# Tuning a minibinder for UPF0248 protein AKJ48_03970

The target is the archaeal UPF0248 protein AKJ48_03970.

Target sequence: MGPRDILNKLKWHPDFSLKGAKITIIHRGAPDDKRVIKGEDITEIGSGFMHVGTGLEKVEIPYHRVLKVETPEKVIWERR

Starting binder: QPTLEEEELTDEQEARIDARMDAFEDEYFAEQEKIAAGFSPELRRAFISAADTVSYPIKKPMFKEMLREFGEEEAQ

Co-folded model of the target and the binder:
């Protein structure tokens, strides 16, 4: 089960929510080369890419950058 | 010819996508670091961070081509 499947589970499964979720990605140049995406900022779970934000600030981030997905309660997916 | 849908990817195919994109990034960022040679530390970090974001649209055609390649392999 890859990051796209986990994000869809958070969005659509009745026992989960994107709200409060944290998605850690690799981002070179950021502190520790990581960035945390808030689940509520994900606007589309697309083919190959998650869409974050809206309008001119929208960014499409490839799933291979995802290191970890967690809810407030636990880590639900981790790369490797 | 046939194109594999993303929902049909195996764990092996997903790992191949990850490896291909990681290999692209290694080459891409090696070049961006050359451009940034001589920048102040602060400017270098800002440049590399922007280059990281700009790399995402480059990966879209790569991803779609890999889906096409997987579909051809499945048709054999």
């Amino acid at each position: 089960m890859g990051p796209r499947d986990i994000l869809n589970k958070l969005k659509w499964h009745p026992d989960f929510s994107l709200k409060g979720a944290k998605i850690t990605i690799i981002h070179r140049g950021a502190p520790d080369d990581k960035r945390v995406i808030k689940g509520e900022d994900i606007t589309e779970i697309g083919s190959g890419f998650m869409h974050v934000g809206t309008g001119l600030e929208k960014v499409e981030i490839p799933y291979h950058r995802v290191l970890k997905v967690e809810t407030p309660e636990k880590v639900i997916w981790e790369r490797r | 010819q046939p194109t594999l849908e993303e929902e049909e990817l195996t764990d092996e195919q997903e790992a191949r996508i990850d490896a291909r994109m990681d290999a692209f990034e290694d080459e891409y960022f090696a070049e961006q670091e050359k451009i940034a040679a001589g920048f102040s530390p602060e400017l270098r970090r800002a440049f590399i961070s922007a280059a990281d974001t700009v790399s995402y649209p480059i990966k879209k055609p790569m991803f779609k081509e890999m889906l096409r390649e997987f579909g051809e392999e499945e048709a054999q």

All structures and binding outcomes here are predictions from modelled interfaces, not measurements.

## K59N

Is the K59N mutant predicted to bind worse than the starting binder, our first reference?

Result: No, it is better. Binder K59 hydrogen-bonds to target H64 but puts a positive charge beside target R65. Asparagine gives up that bond yet still rests against target F49 and P62, so relief of repulsion probably explains the gain. This mutant becomes the reference.

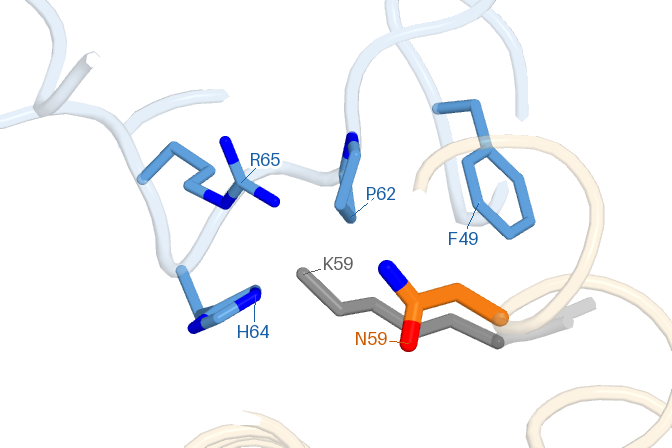
K59N near target F49, P62, H64 and R65, with the old side chain gray, the new one orange and target residues blue. Here and below, any dashes link polar atoms that lie close in one sampled model; a bond that most other predictions lack is treated as absent in the text.

## E14W/A15E

Predicted gain, loss or no change from E14W/A15E?

Result: Essentially no change. E14W removes a negative charge near target D5, but neither new side chain settles against the target. The reference stays.

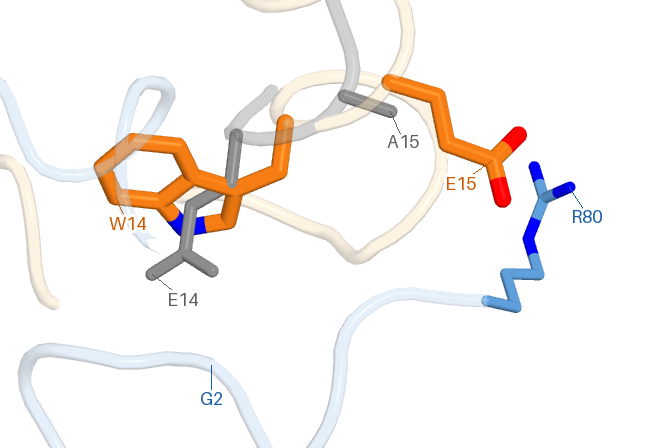
E14W/A15E with target G2 and R80.

## E25R/Y56Q

If we introduce E25R/Y56Q, does predicted binding go down?

Result: Yes, it drops sharply, and no reliable pose emerges. In the reference, binder E25 pairs with target R28 and R65, while binder Y56 covers target I61 and P62. Charge reversal and loss of the ring could each be responsible.

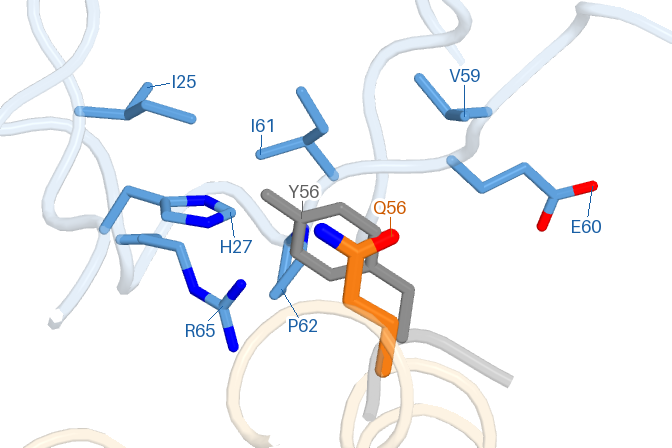
Y56Q with target V59, I61, P62 and R65.

## M21F/F63Y

Is M21F/F63Y expected to bind worse than the reference?

Result: No, it is better. Binder F21 keeps methionine's contacts with target P62 and H64 and also reaches F49. Binder Y63 retains its packing and adds hydrogen bonds to target S47 and the G48 backbone. Either mutation could supply the gain, and both carry forward.

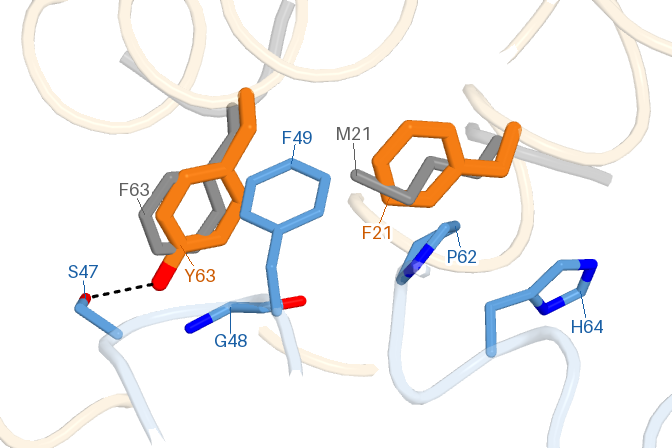
M21F/F63Y with target S47, G48, F49, P62 and H64.

## E6D/E25F/Y63I

Gain, loss or no change in modelled binding from E6D/E25F/Y63I?

Result: A large loss. The binder shifts, and none of the new side chains holds a steady contact. Gone are binder E25's salt bridges, Y63's hydrogen bonds and E6's contact with target S47, so no single cause stands out.

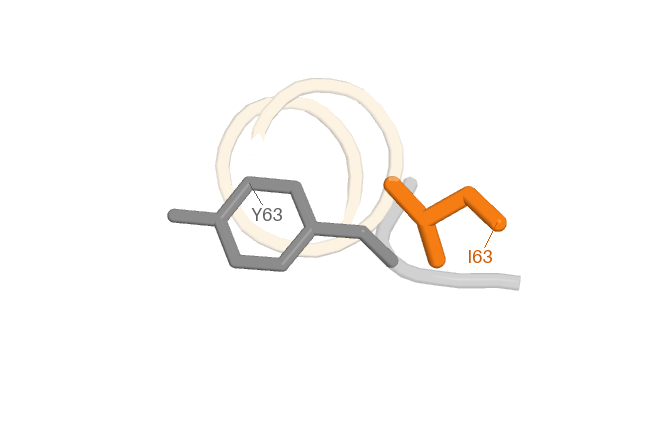
Y63I, with the old binder laid onto the new pose and no target residue near enough to draw.

## Q1M/Y56I/K60D

If we make Q1M/Y56I/K60D, does predicted binding fall?

Result: Yes, steeply, leaving no dependable pose. Binder Q1 has no steady contact to lose. Likelier causes are removing the ring that lies on target V59, I61 and P62, and replacing target E60's lysine partner with a like charge.

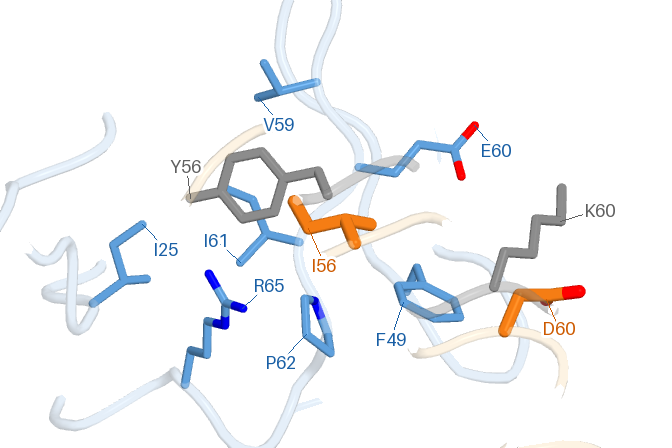
Y56I/K60D with target F49, V59, E60, I61 and P62.

## F21L/Y56W/Y63F

Is F21L/Y56W/Y63F a weaker predicted binder than the reference?

Result: Yes, much weaker. Binder L21 touches target H64 but misses F49 and P62, and binder F63 lacks tyrosine's hydrogen bonds. Binder W56 adds contact with target H27, but whether that bulkier ring helps or hurts is unresolved.

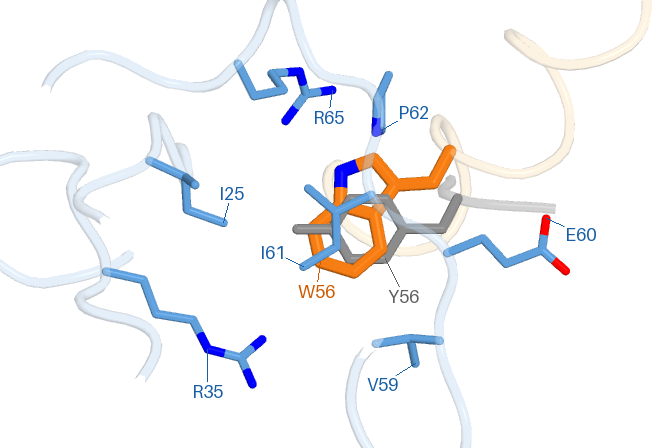
Y56W with target V59, I61, P62 and R65.

## P2L/E25A/I48D

Should we expect gain, loss or no change from P2L/E25A/I48D?

Result: A large loss, with no trustworthy pose. Binder P2 makes no steady contact. Alanine cannot replace binder E25's salt bridges, and aspartate may poorly mimic binder I48's nonpolar packing against target R28 and G29.

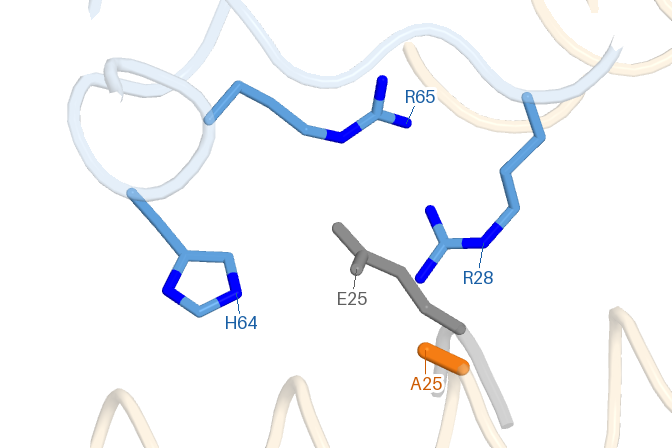
E25A, laid onto the earlier pose, with target R28, H64 and R65.

## R45Y/D52N/Y63V

Does predicted binding go down with R45Y/D52N/Y63V?

Result: Yes, it plunges, and the binder cannot be placed confidently. Binder R45 only grazes target G29, whereas binder D52 engages target H27, the R28 backbone and R65. Neutralizing that aspartate is a plausible cause, though binder Y63's ring and hydroxyl also disappear.

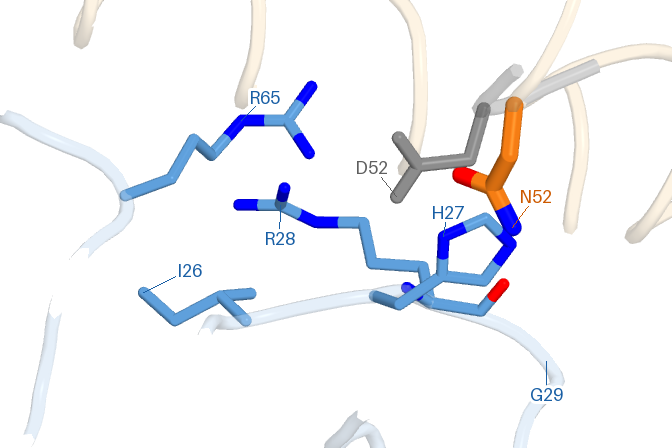
D52N, laid onto the earlier pose, with target H27, R28 and R65.

## D22Q

Is D22Q predicted to bind worse than the reference?

Result: No, it is about equivalent. Binder position 22 loses its hydrogen bond to target H64, but binder D18 and E25 pick up contacts with that histidine, perhaps compensating. The reference keeps D22.

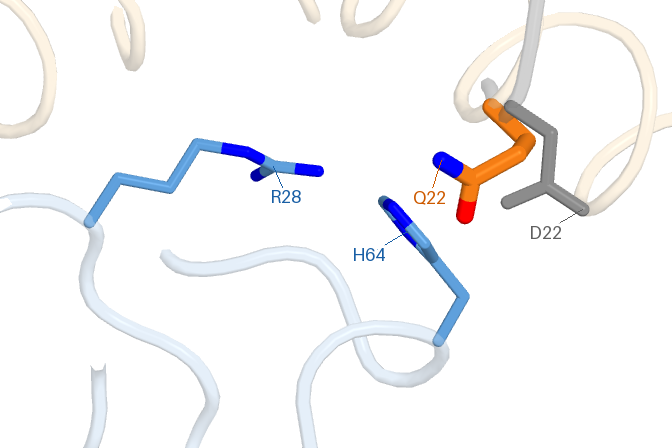
D22Q with target R28 and H64.

## Q13H/E14W/P61A

Predicted gain, loss or no change from Q13H/E14W/P61A?

Result: Gain. Binder W14 now lies against target S47 and G48, taking over from binder Y63, and a broad ring plausibly suits this patch of small residues. Binder H13 and A61 make no steady contact, although replacing proline may regularize the second helix. Since E14W brings no gain alongside A15E in an earlier reference, context seems to matter. All three mutations carry forward.

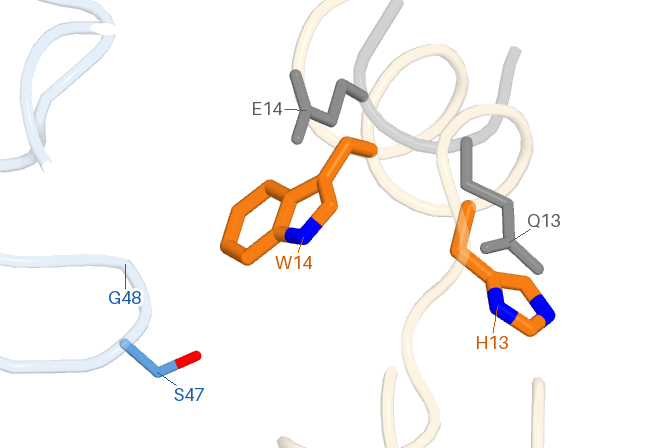
Q13H/E14W with target S47 and G48.

## N59E/Y63F

If we introduce N59E/Y63F, does modelled binding weaken?

Result: Yes, greatly. Binder E59 gains a salt bridge to target R65 but leaves F49. Binder F63 still packs, while binder W14 loses its hold on target S47 and G48. Lost packing may outweigh the new charge pair.

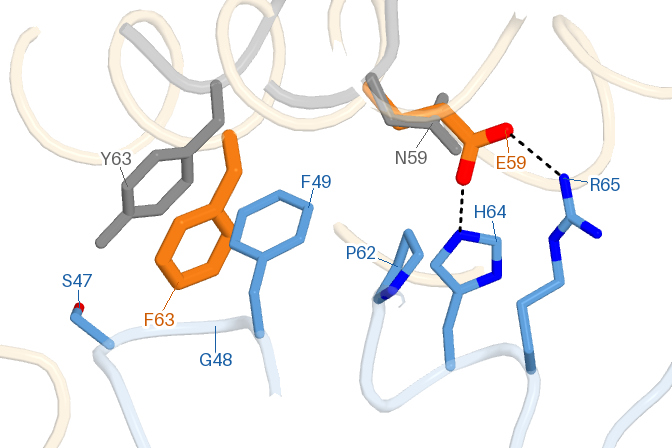
N59E/Y63F with target G48, F49, P62, H64 and R65.

## N59Y

Is N59Y expected to bind worse than the reference?

Result: Yes, far worse. Tyrosine keeps asparagine's target partners, so its own contacts do not explain this. Elsewhere, binder S49 loses backbone hydrogen bonds to target H27 and R28, and binder E25 loses its bridge to target R28, suggesting that the bulk disturbs the wider fit.

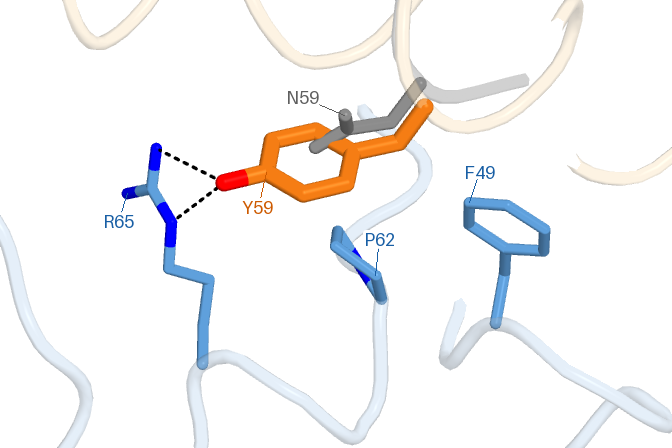
N59Y with target F49, P62 and R65.

## Y63T

Gain, loss or no change in predicted binding from Y63T?

Result: No real change. With binder W14 covering target S47 and G48, binder Y63 touches only target F49, as threonine also does. The ring appears dispensable in this setting, though the reference retains it.

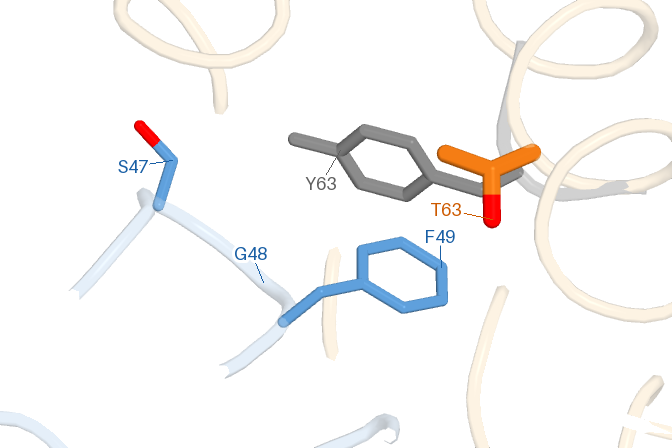
Y63T with target S47, G48 and F49.

## E6R/Y56A/N59G

Does computed binding drop if we make E6R/Y56A/N59G?

Result: Yes, heavily. Binder R6 still meets target S47, but binder A56 and G59 merely brush the surface. Stripping away their predecessors' contacts with target F49, I61, P62 and R65 is the likely cost.

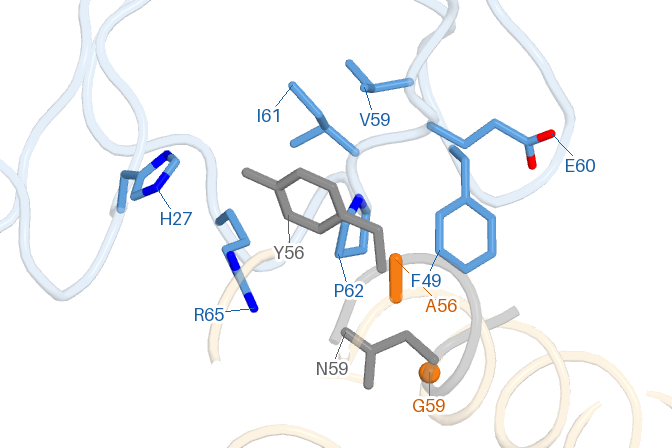
Y56A/N59G with target F49, E60, I61, P62 and R65.

## F21D/E25L

Is F21D/E25L a poorer predicted binder than the reference?

Result: Yes, much poorer. Binder D21 hardly reaches target H64, where phenylalanine packs. Binder L25 still touches target R65 but cannot form salt bridges. Either loss may matter.

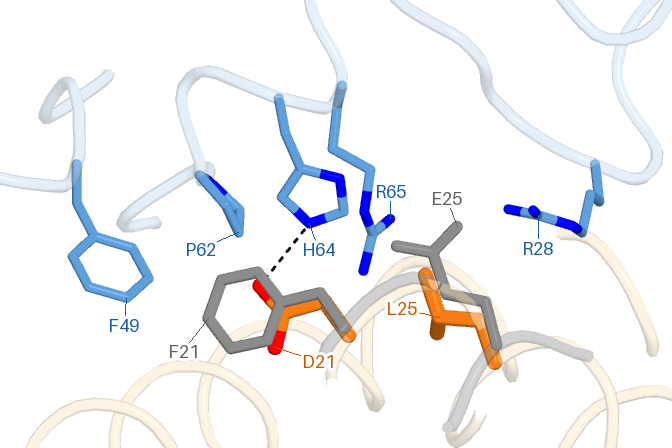
F21D/E25L with target R28, H64 and R65.

## E25R/S55A

Predicted gain, loss or no change from E25R/S55A?

Result: A large loss. Binder R25 hydrogen-bonds to target H64 but brings a like charge near target R28. Target R65 also loses its bonds to binder positions 25, 55 and 59. Repulsion and a thinner polar network probably both contribute.

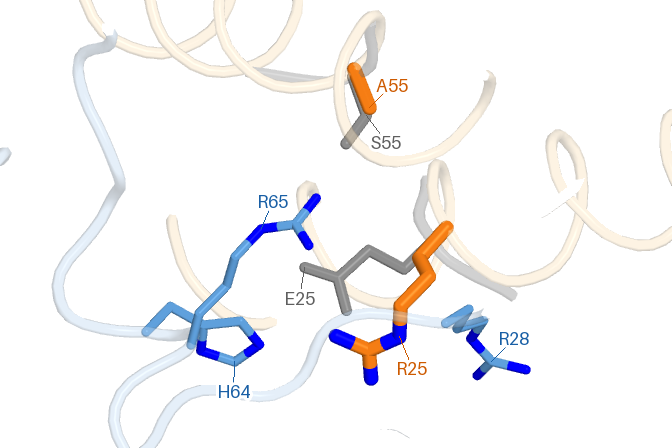
E25R/S55A with target R28, H64 and R65.

## E6A/E25F/K60N

If we introduce E6A/E25F/K60N, does predicted binding go down?

Result: Yes, it drops sharply. Binder A6 still touches target S47, and binder F25 spreads over target I26, R28 and R65 without pairing any charge. Binder N60 trades the salt bridge to target E60 for a hydrogen bond, and binder W14 loses its packing. Neutral contacts seem a poor substitute for these charge pairs.

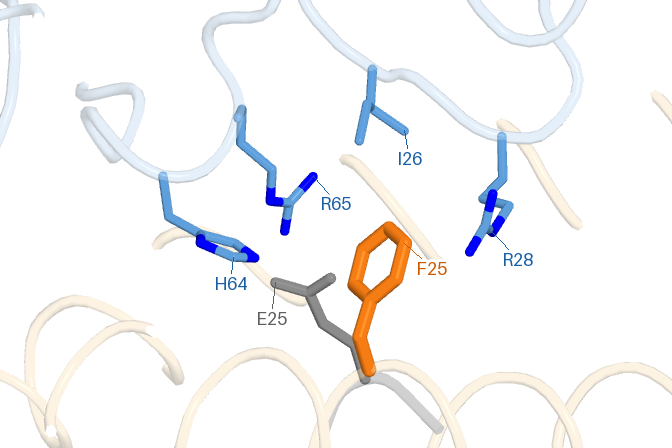
E25F with target I26, R28, H64 and R65.

## What this target wants from a binder

The best design carries Q13H/E14W/M21F/K59N/P61A/F63Y and is predicted to bind far better than the start, with a confidently modelled interface.

Final binder: QPTLEEEELTDEHWARIDARFDAFEDEYFAEQEKIAAGFSPELRRAFISAADTVSYPINKAMYKEMLREFGEEEAQ

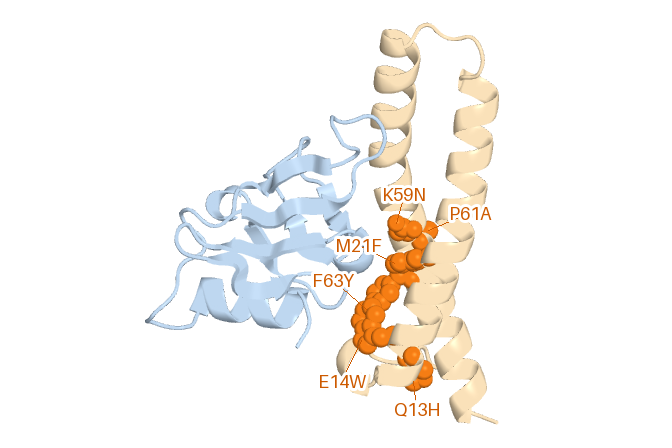
The final complex, with the target pale blue, the binder pale orange and side chains that differ from the start as orange spheres.

The predictions favor acidic binder residues at 25 and 52 facing target R28 and R65, and lysine at 60 facing target E60. For packing, they favor binder Y56 against target I61 and P62, binder F21 against target H64, and binder W14, accompanied by H13 and A61, against target S47 and G48. These preferences are inferred from combined mutations. Binder I48 and S49 also hold the target loop from H27 to G29, and binder S55 hydrogen-bonds to target R65.

The clearest evidence concerns binder position 59, where compact, neutral asparagine beats both lysine and tyrosine in single mutants. Binder position 22 tolerates glutamine, and 63 tolerates threonine once W14 is seated.

The predictions disfavor removing the binder's paired charges, shrinking F21 or Y56, and putting bulk or charge at 59. An added contact counts for little in these models when the surrounding fit suffers.